The target is a bacterial DUF3052 family protein.

Target sequence: MTPLFTKLNLGEATRALVLDAPPSFEPEIDALLAARPALKLRRRVPSSPKLDFALAFVTTLAQVEQAAPALVAAGIGDMVLWFAYPKSTSKRYRCEFNRDTGWAALGALGALGFEPVRMVAIDEDWSALRFRRADQIGQMKRDPKRALSATGRAKAGAGRGSSDLTS

Starting minibinder sequence: GLERLTELFFDFLFETQGDDAVDILDQAFVQGDSYELQLIFYDFMKKGYGLEDESAAYEIFEILSDRMEAKYKRVRAELAAQ

Computed backbone of the complex, before any changes:
Amino acid sequence: MTPLFTKLNLGEATRALVLDAPPSFEPEIDALLAARPALKLRRRVPSSPKLDFALAFVTTLAQVEQAAPALVAAGIGDMVLWFAYPKSTSKRYRCEFNRDTGWAALGALGALGFEPVRMVAIDEDWSALRFRRADQIGQMKRDPKRALSATGRAKAGAGRGSSDLTS
Amino acid sequence: GLERLTELFFDFLFETQGDDAVDILDQAFVQGDSYELQLIFYDFMKKGYGLEDESAAYEIFEILSDRMEAKYKRVRAELAAQ
């Protein structure tokens, strides 16, 4: 395990995907594979559900809209799902969106949608945002306007009612 | 140092979030949903230290995370004793 993939919550994943990695990220993949030789790492989204970890590099809304449904369909269980996107300070990459504006496609995926749960910095050019199925998230104290999914908005809005309103 | 920065952040968190602060900490340290706590941490660093780089704030958050978890456990222990 490498420090970066520890930060990315790779954990005990056995079937990983890294989609559209930039050249600057390839040494991290090489280090991971050297540290975890039994890990099955893919570079293309499989056509059937088998992934327990996915990290997709994106720069446009179209890429998010295309990748998100494919990645969710390819995932099993509580798959660790990350999207990496350019930092506003990156001199090498431009991002069509920001932390708040790029992720609407995640809100309707599956029966209950996905919500952001963690942010990390990858390197000088890339930030990453982790998404989790809304039904796998317990209590959500956050502004309901930032929730992406109907389930997430209900959980965030439960501050006036019981947290049991969404269970 | 890093210990003082952690103490100041918790003061900010309770000042700004009031009764929600413990729930936000529970989300981060029990449920693995640190999103809201990280946004509050960025706001703290921006207002207190002029940090405009959001990603730099998340790097500092990760450096402090063990200290923050230790302090969270003390806060929960104190609340359980009431």
């Amino acid at each position: 395990m490498t420090p970066l993939f520890t930060k990315l919550n790779l954990g005990e994943a056995t079937r990983a995907l890294v989609l559209d990695a930039p050249p600057s990220f390839e040494p991290e993949i090489d280090a991971l594979l050297a540290a975890r030789p039994a890990l099955k790492l893919r570079r293309r989204v499989p056509s059937s559900p088998k992934l327990d970890f996915a990290l997709a590099f994106v720069t446009t809304l179209a890429q998010v809209e295309q990748a998100a449904p494919a990645l969710v369909a390819a995932g099993i269980g509580d798959m660790v799902l990350w999207f990496a996107y350019p930092k506003s300070t990156s001199k090498r990459y431009r991002c069509e969106f920001n932390r708040d504006t790029g992720w609407a496609a995640l809100g309707a995926l599956g029966a209950l949608g996905f919500e952001p749960v963690r942010m990390v910095a990858i390197d000088e050019d890339w930030s990453a945002l982790r998404f989790r199925r809304a039904d796998q998230i317990g209590q959500m104290k956050r502004d309901p306007k930032r929730a992406l999914s109907a389930t997430g908005r209900a959980k965030a809005g439960a501050g006036r009612g019981s947290s049991d309103l969404t269970s | 140092g890093l210990e003082r920065l952690t103490e100041l952040f918790f003061d900010f968190l309770f000042e700004t979030q009031g009764d929600d602060a413990v729930d936000i900490l529970d989300q981060a340290f029990v449920q693995g949903d640190s999103y809201e706590l990280q946004l509050i941490f960025y706001d703290f660093m921006k207002k207190g230290y002029g940090l405009e780089d959001e990603s730099a704030a998340y790097e500092i958050f990760e450096i402090l995370s063990d200290r923050m978890e230790a302090k969270y456990k003390r806060v929960r222990a104190e609340l359980a004793a009431q």

All structures and binding outcomes here come from computational prediction, not from measurement.

True or false: would the binder substitution E36D outperform the starting design? True, it is predicted to bind better. In binder helix 3, glutamate rests against target R142 but forms its salt bridge with target R146. The shorter aspartate pairs with R142 itself, and binder E59 gains a salt bridge to target K87. A short acid seems to fit this spot better. The variant becomes the reference, the best design so far, against which the next step is judged.

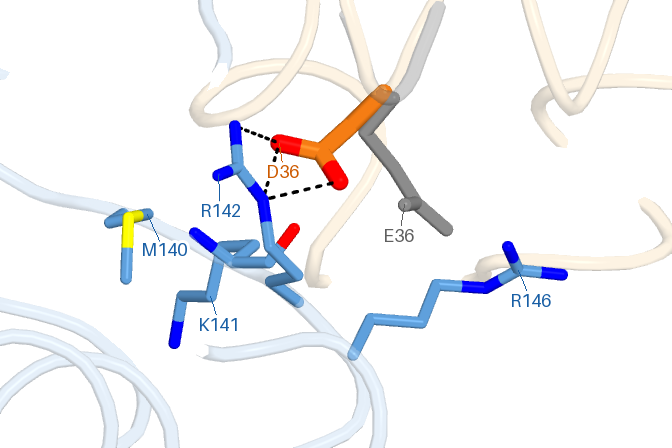
E36D is shown with the old side chain in gray, the new one in orange, and target M140, K141, R142 and R146 in blue. These views use one predicted model apiece and draw its polar contacts as dashes; the discussion ignores those that don't recur across predictions.

Does Q31Y make the binder hold the target better? No, predicted binding is worse, and the reference stays. In binder helix 2, Q31 hydrogen bonds to the backbone of target G138 and Q139, while its own backbone bonds to target R132. Tyrosine only grazes R132. New contacts elsewhere apparently cannot make up for those lost bonds.

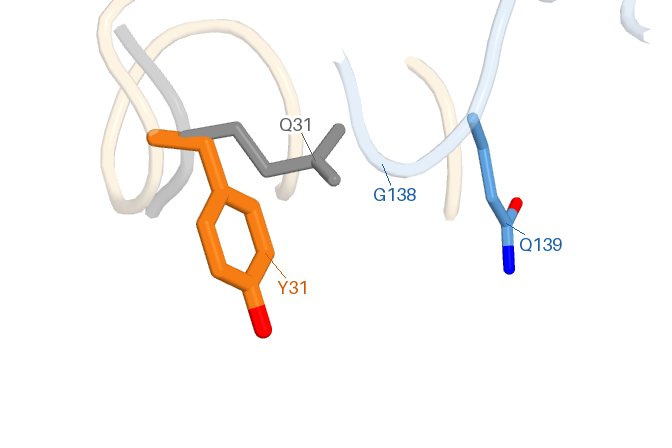
Q31Y is shown with target G138 and Q139.

Is D26E/L39E/E54V/L79Y likely to gain or lose affinity? Likely to lose a great deal, so it is set aside. Binder positions 26 and 79 make no lasting target contact. Binder L39 lies against target R99, M119 and R146; glutamate pairs with both arginines but gives up M119. Valine at 54 loses the salt bridge to target R99. Either loss could matter, but this step cannot separate them.

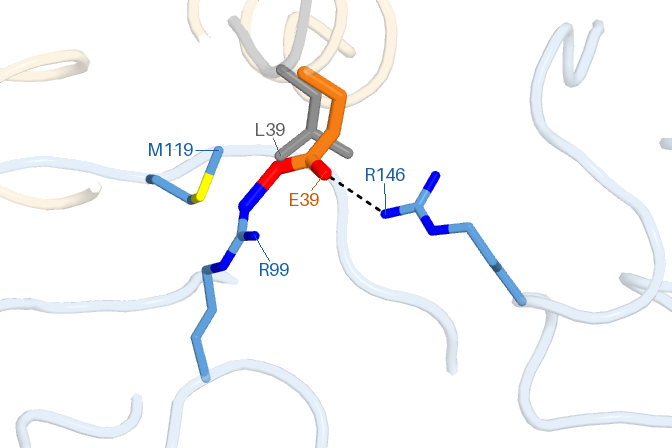
L39E is shown with target R99, M119 and R146.

Where does D19E stand relative to the reference? Level with it in predicted binding, and it is not kept. Neither acid at this binder loop position holds on to the target, which probably explains the tie, although binder D20 picks up a salt bridge to target R160.

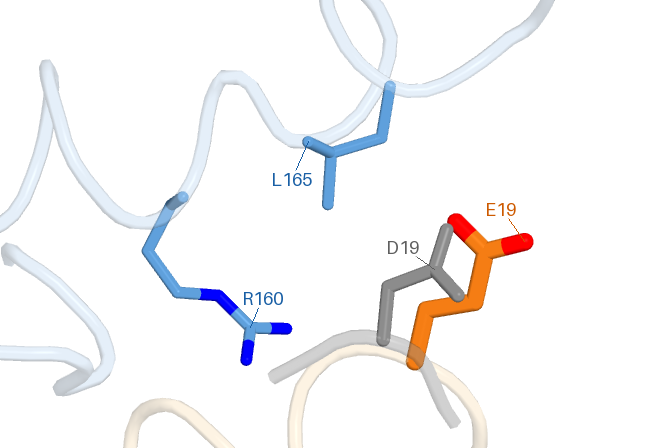
D19E is shown with target R160 and L165.

Does Y58W represent an improvement in binding? Yes, a predicted improvement, and it joins the reference. In binder helix 4, tyrosine touches target M119 and hydrogen bonds to target R99. Tryptophan gives up that bond but covers both M119 and V120 on the target strand, while binder S55 gains a hydrogen bond to target S127. The broader ring plausibly suits this nonpolar patch.

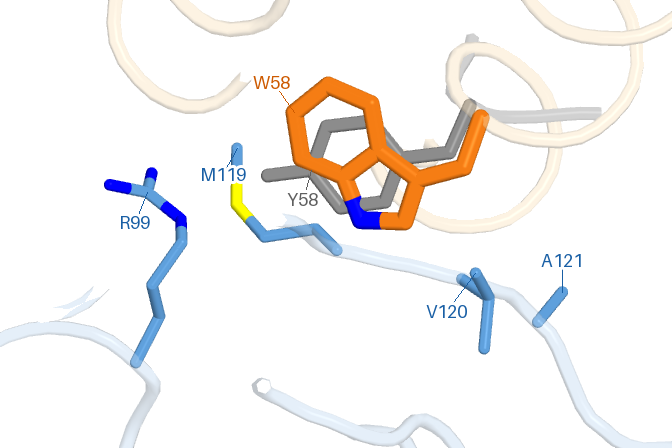
Y58W is shown with target R99, M119, V120 and A121.

Would E62D bind more weakly than the reference, or more strongly? Probably neither; the predictions are roughly equal, and the reference is unchanged. Either acid in binder helix 4 touches target K7 and pairs with target R118. Aspartate adds a salt bridge to K7, with no evident benefit.

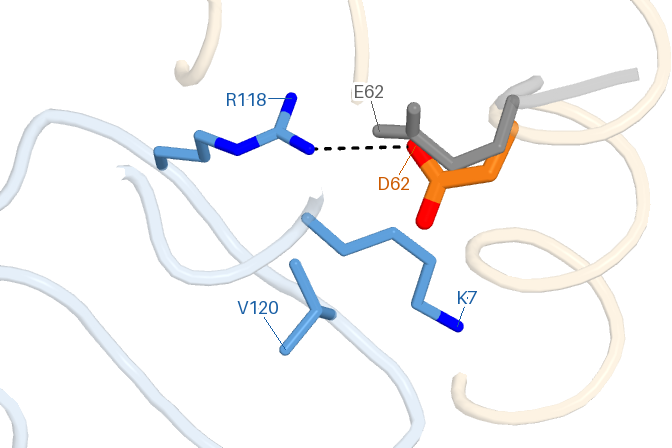
E62D is shown with target K7, R118 and V120.

True or false: would Q27W outperform the reference? False, it is predicted to do far worse and is dropped. Tryptophan in binder helix 2 still lies against target Q139, M140 and K141, but lacks glutamine's hydrogen bond to the K141 backbone. Binder D23 also loses its salt bridge to that lysine. Bulk seems a poor replacement for a well-placed amide.

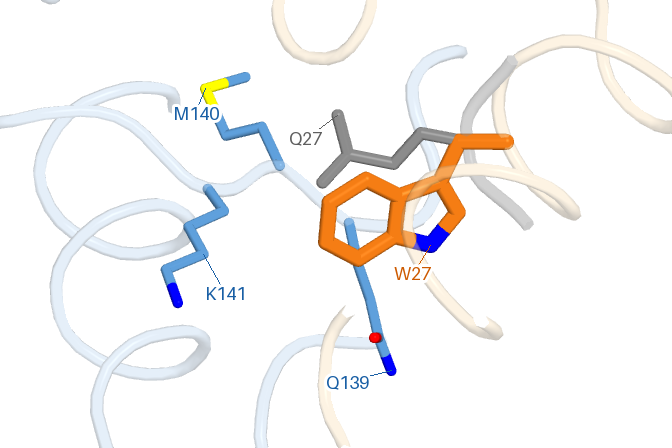
Q27W is shown with target Q139, M140 and K141.

Does I24L/D33N/S34T/E62D make the binder bind better? Yes, predicted binding goes up, and all four substitutions enter the reference. Binder L24 still touches target K141, and binder D62 still pairs with target R118. Binder N33 turns a salt bridge with target R142 into a hydrogen bond. Binder T34 keeps its backbone-to-backbone bond with target V117 and adds a further hydrogen bond to that backbone. This may help, but only E62D has been tried alone, where it tied, so the credit stays with the group.

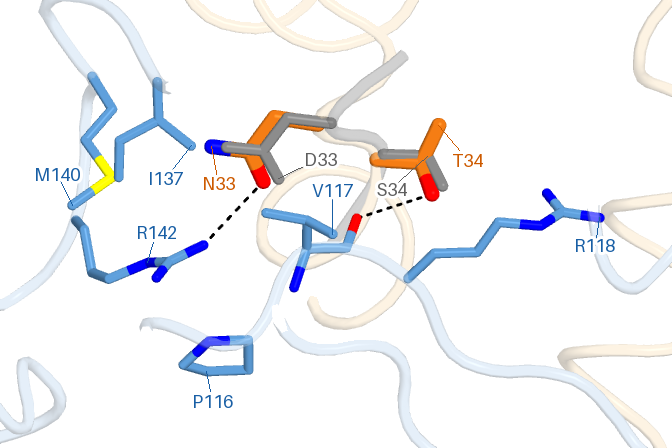
D33N and S34T are shown with target residues including V117 and R142.

Should we expect G32Y/N33D/Q38N/E59Q to gain or lose affinity? To lose it heavily, by prediction, so the reference stands. Beforehand, binder N33 hydrogen bonds to target R142 and binder Q38 to the backbone of target M119, while binder G32 and E59 only skim the surface. The variant cannot be placed reliably on the target, so there are no new contacts to explain the result.

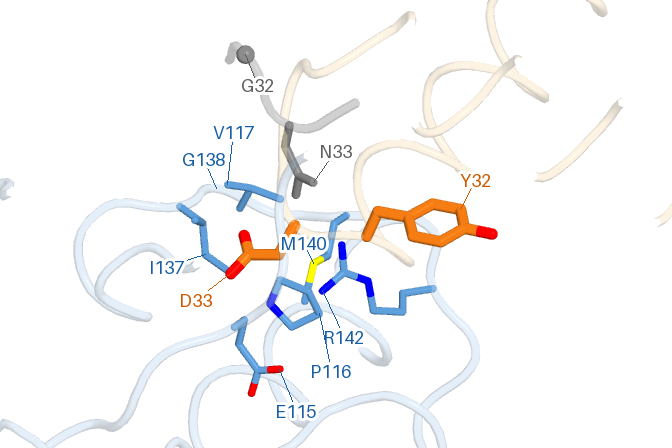
N33D and G32Y are shown with the variant laid onto the earlier design's pose, near target residues including V117 and R142.

Can you tell me where D20E stands against the reference? Level in computed binding, and it is not adopted. Binder D20 forms a salt bridge with target K141, whereas glutamate merely brushes target R160. That salt bridge appears dispensable.

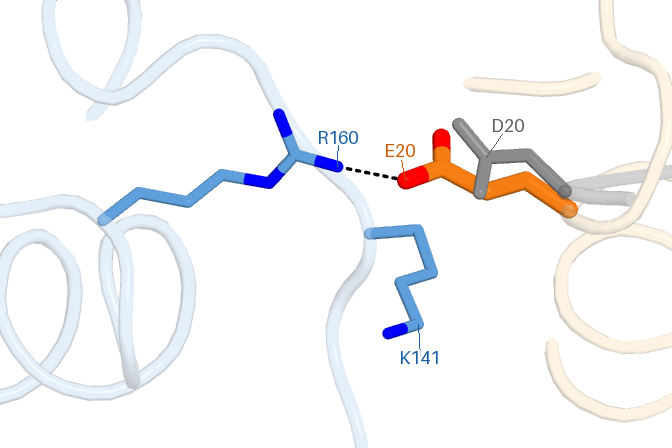
D20E is shown with target K141 and R160.

Is D20E/N33F/Y35H/L39M an improvement? No, it is a large predicted regression and is discarded. Binder Y35 nestles among target P116, V117, M119, L129 and R142; the smaller histidine no longer reaches L129 or R142. Binder F33 gains contact with target R132 and I137 but loses the hydrogen bond to R142, and binder M39 loses target R146. Binder E20 touches target K141 without a salt bridge. Since D20E alone ties, suspicion falls on the other three.

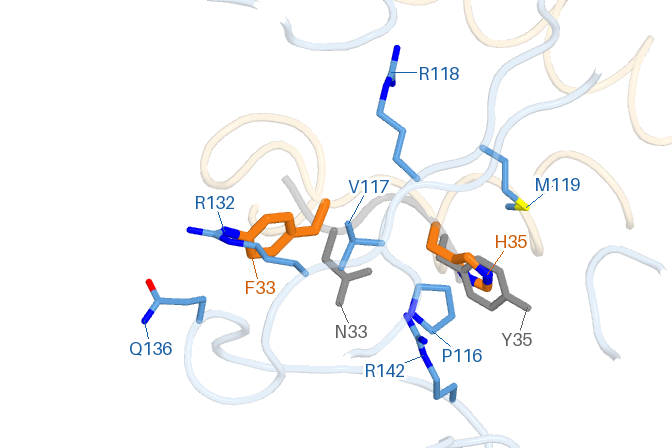
Y35H and N33F are shown with target residues including P116, V117, M119, R132 and R142.

Would D20L/D23E/E54I/E59K bind more weakly or more strongly? Far more weakly, the prediction says, so none of it is kept. The salt bridge to target K141 passes from binder position 20 to 23, and binder position 59 still hardly reaches target A121. Isoleucine at 54 loses target R99, as does binder L39. Leaving that arginine without its acidic partner is a plausible cost, though not an isolated one.

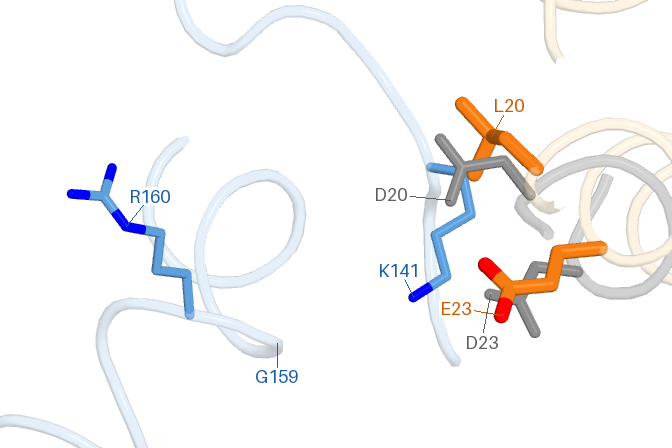
D20L and D23E are shown with target K141, G159 and R160.

True or false: would Q31N/D36E/L39A/E54I beat the reference? False, its modelled binding falls far short, and the reference remains. The shorter binder N31 misses the backbone of target G138 and Q139. Binder A39 retains only a trace of contact with target M119, and binder I54 cannot form a salt bridge with target R99. Binder E36 still pairs with target R142. Several anchors loosen together, so no single one can be blamed.

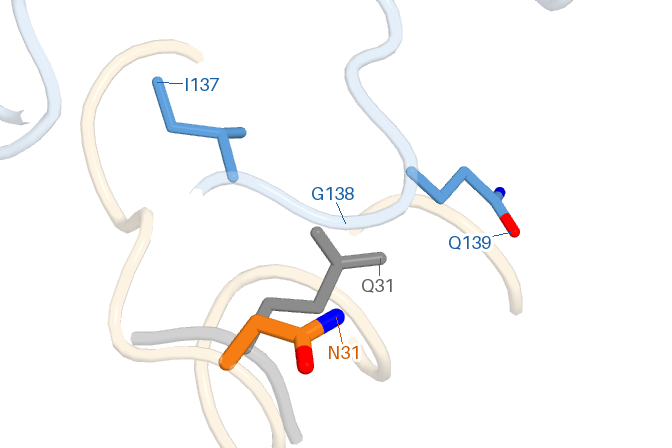
Q31N is shown with target I137, G138 and Q139.

A quick question: does D36Y improve binding? No, predicted binding is much worse, and aspartate stays. Tyrosine loses the salt bridge to target R142 and finds no stable contact of its own. Binder Q27 and Q31 also lose hydrogen bonds to the backbone of target K141 and Q139, respectively. A large neutral ring seems to disturb the hold on this whole target loop.

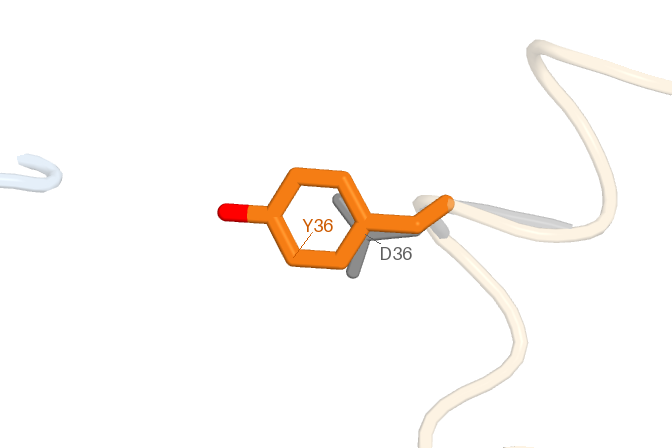
D36Y is shown with the old binder laid onto the new pose and no target residue close enough to draw.

Is G32E likely to gain or lose affinity? Likely neither; predicted affinity holds, and glycine is retained. In the binder loop, glycine scarcely meets target V117, while glutamate forms a salt bridge with target R130. Binder Q31, however, loses its bond to the backbone of target Q139, so gain and loss may cancel.

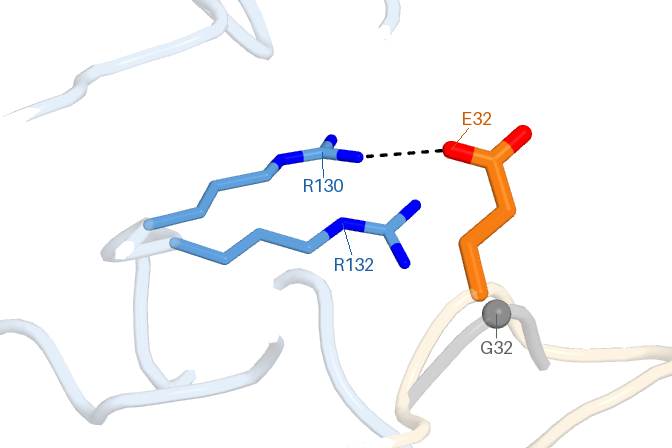
G32E is shown with target R130 and R132.

Where would you place D36Q relative to the reference? Behind it in predicted binding, so it is left out. Glutamine still rests against target R142 but, being neutral, cannot make aspartate's salt bridge. Alongside the glutamate and tyrosine results, this suggests that both negative charge and short reach matter here.

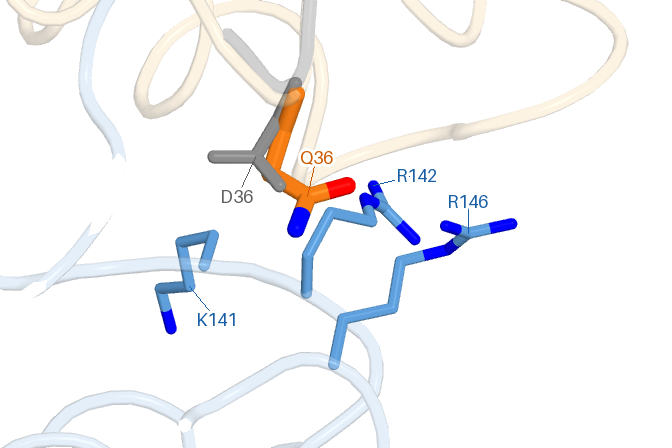
D36Q is shown with target K141, R142 and R146.

Does D20N/G32I/Q38Y/L39R represent an improvement? No, a steep predicted regression, and it is not carried forward. Binder N20 and R39 make no lasting contact, binder I32 only grazes the target, and binder Y38 touches target M119 without glutamine's bond to its backbone. Arginine at 39 may be repelled by target R99 and R146, but the binder also shifts on the target, which obscures individual causes.

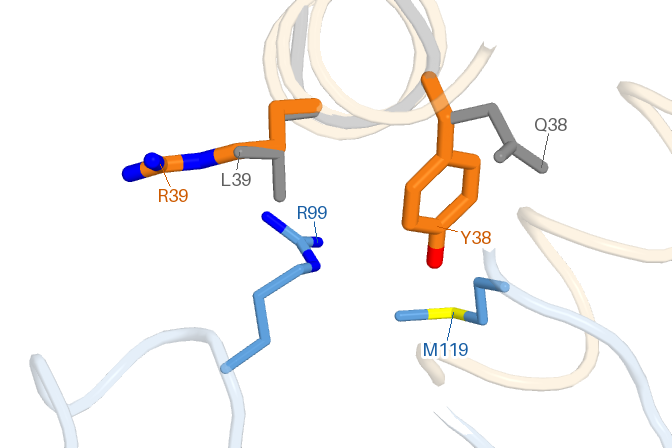
L39R and Q38Y are shown with target R99 and M119, the old binder laid onto the new pose.

The best design overall carries I24L/D33N/S34T/E36D/Y58W/E62D. It has a confidently modelled interface and is predicted to bind far better than the start.

Final sequence: GLERLTELFFDFLFETQGDDAVDLLDQAFVQGNTYDLQLIFYDFMKKGYGLEDESAAWEIFDILSDRMEAKYKRVRAELAAQ

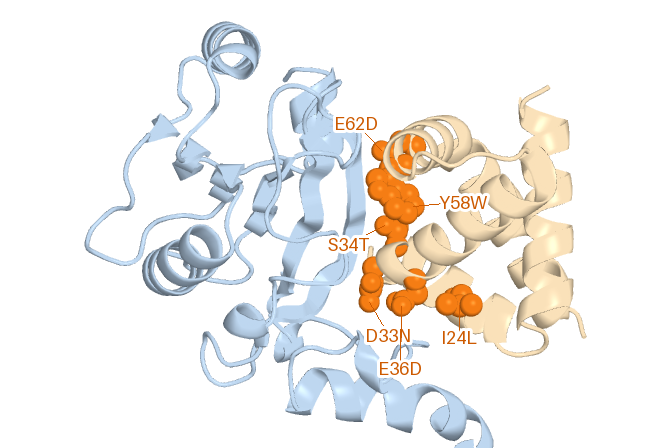
The final complex is shown with the target in pale blue, the binder in pale orange, and side chains that differ from the start as orange spheres.

So what does this target want from a binder? Along the target strand from P116 to V120, the predictions favor nonpolar cover from binder Y35, L39 and a broad ring at 58, with binder T34 and Q38 hydrogen bonding to the backbone. Along the target loop from G138 to R142, they favor glutamines at binder positions 27 and 31 to bond with the backbone, and a short acid at 36 to pair with R142. The best design also keeps acids at 54 and 62, facing target R99 and R118. Single substitutions support the choices at binder positions 27, 31, 36 and 58, while the case for 34, 35, 38, 39 and 54 rests on grouped changes.

The predictions disfavor aromatic bulk at binder positions 27, 31 and 36, and removing the charge at 36. Less certainly, they disfavor a charged or very small residue at 39 and a nonpolar one at 54. Nor do they reliably reward an extra salt bridge, so they give little reason to trade away a hydrogen bond to the target's backbone for one.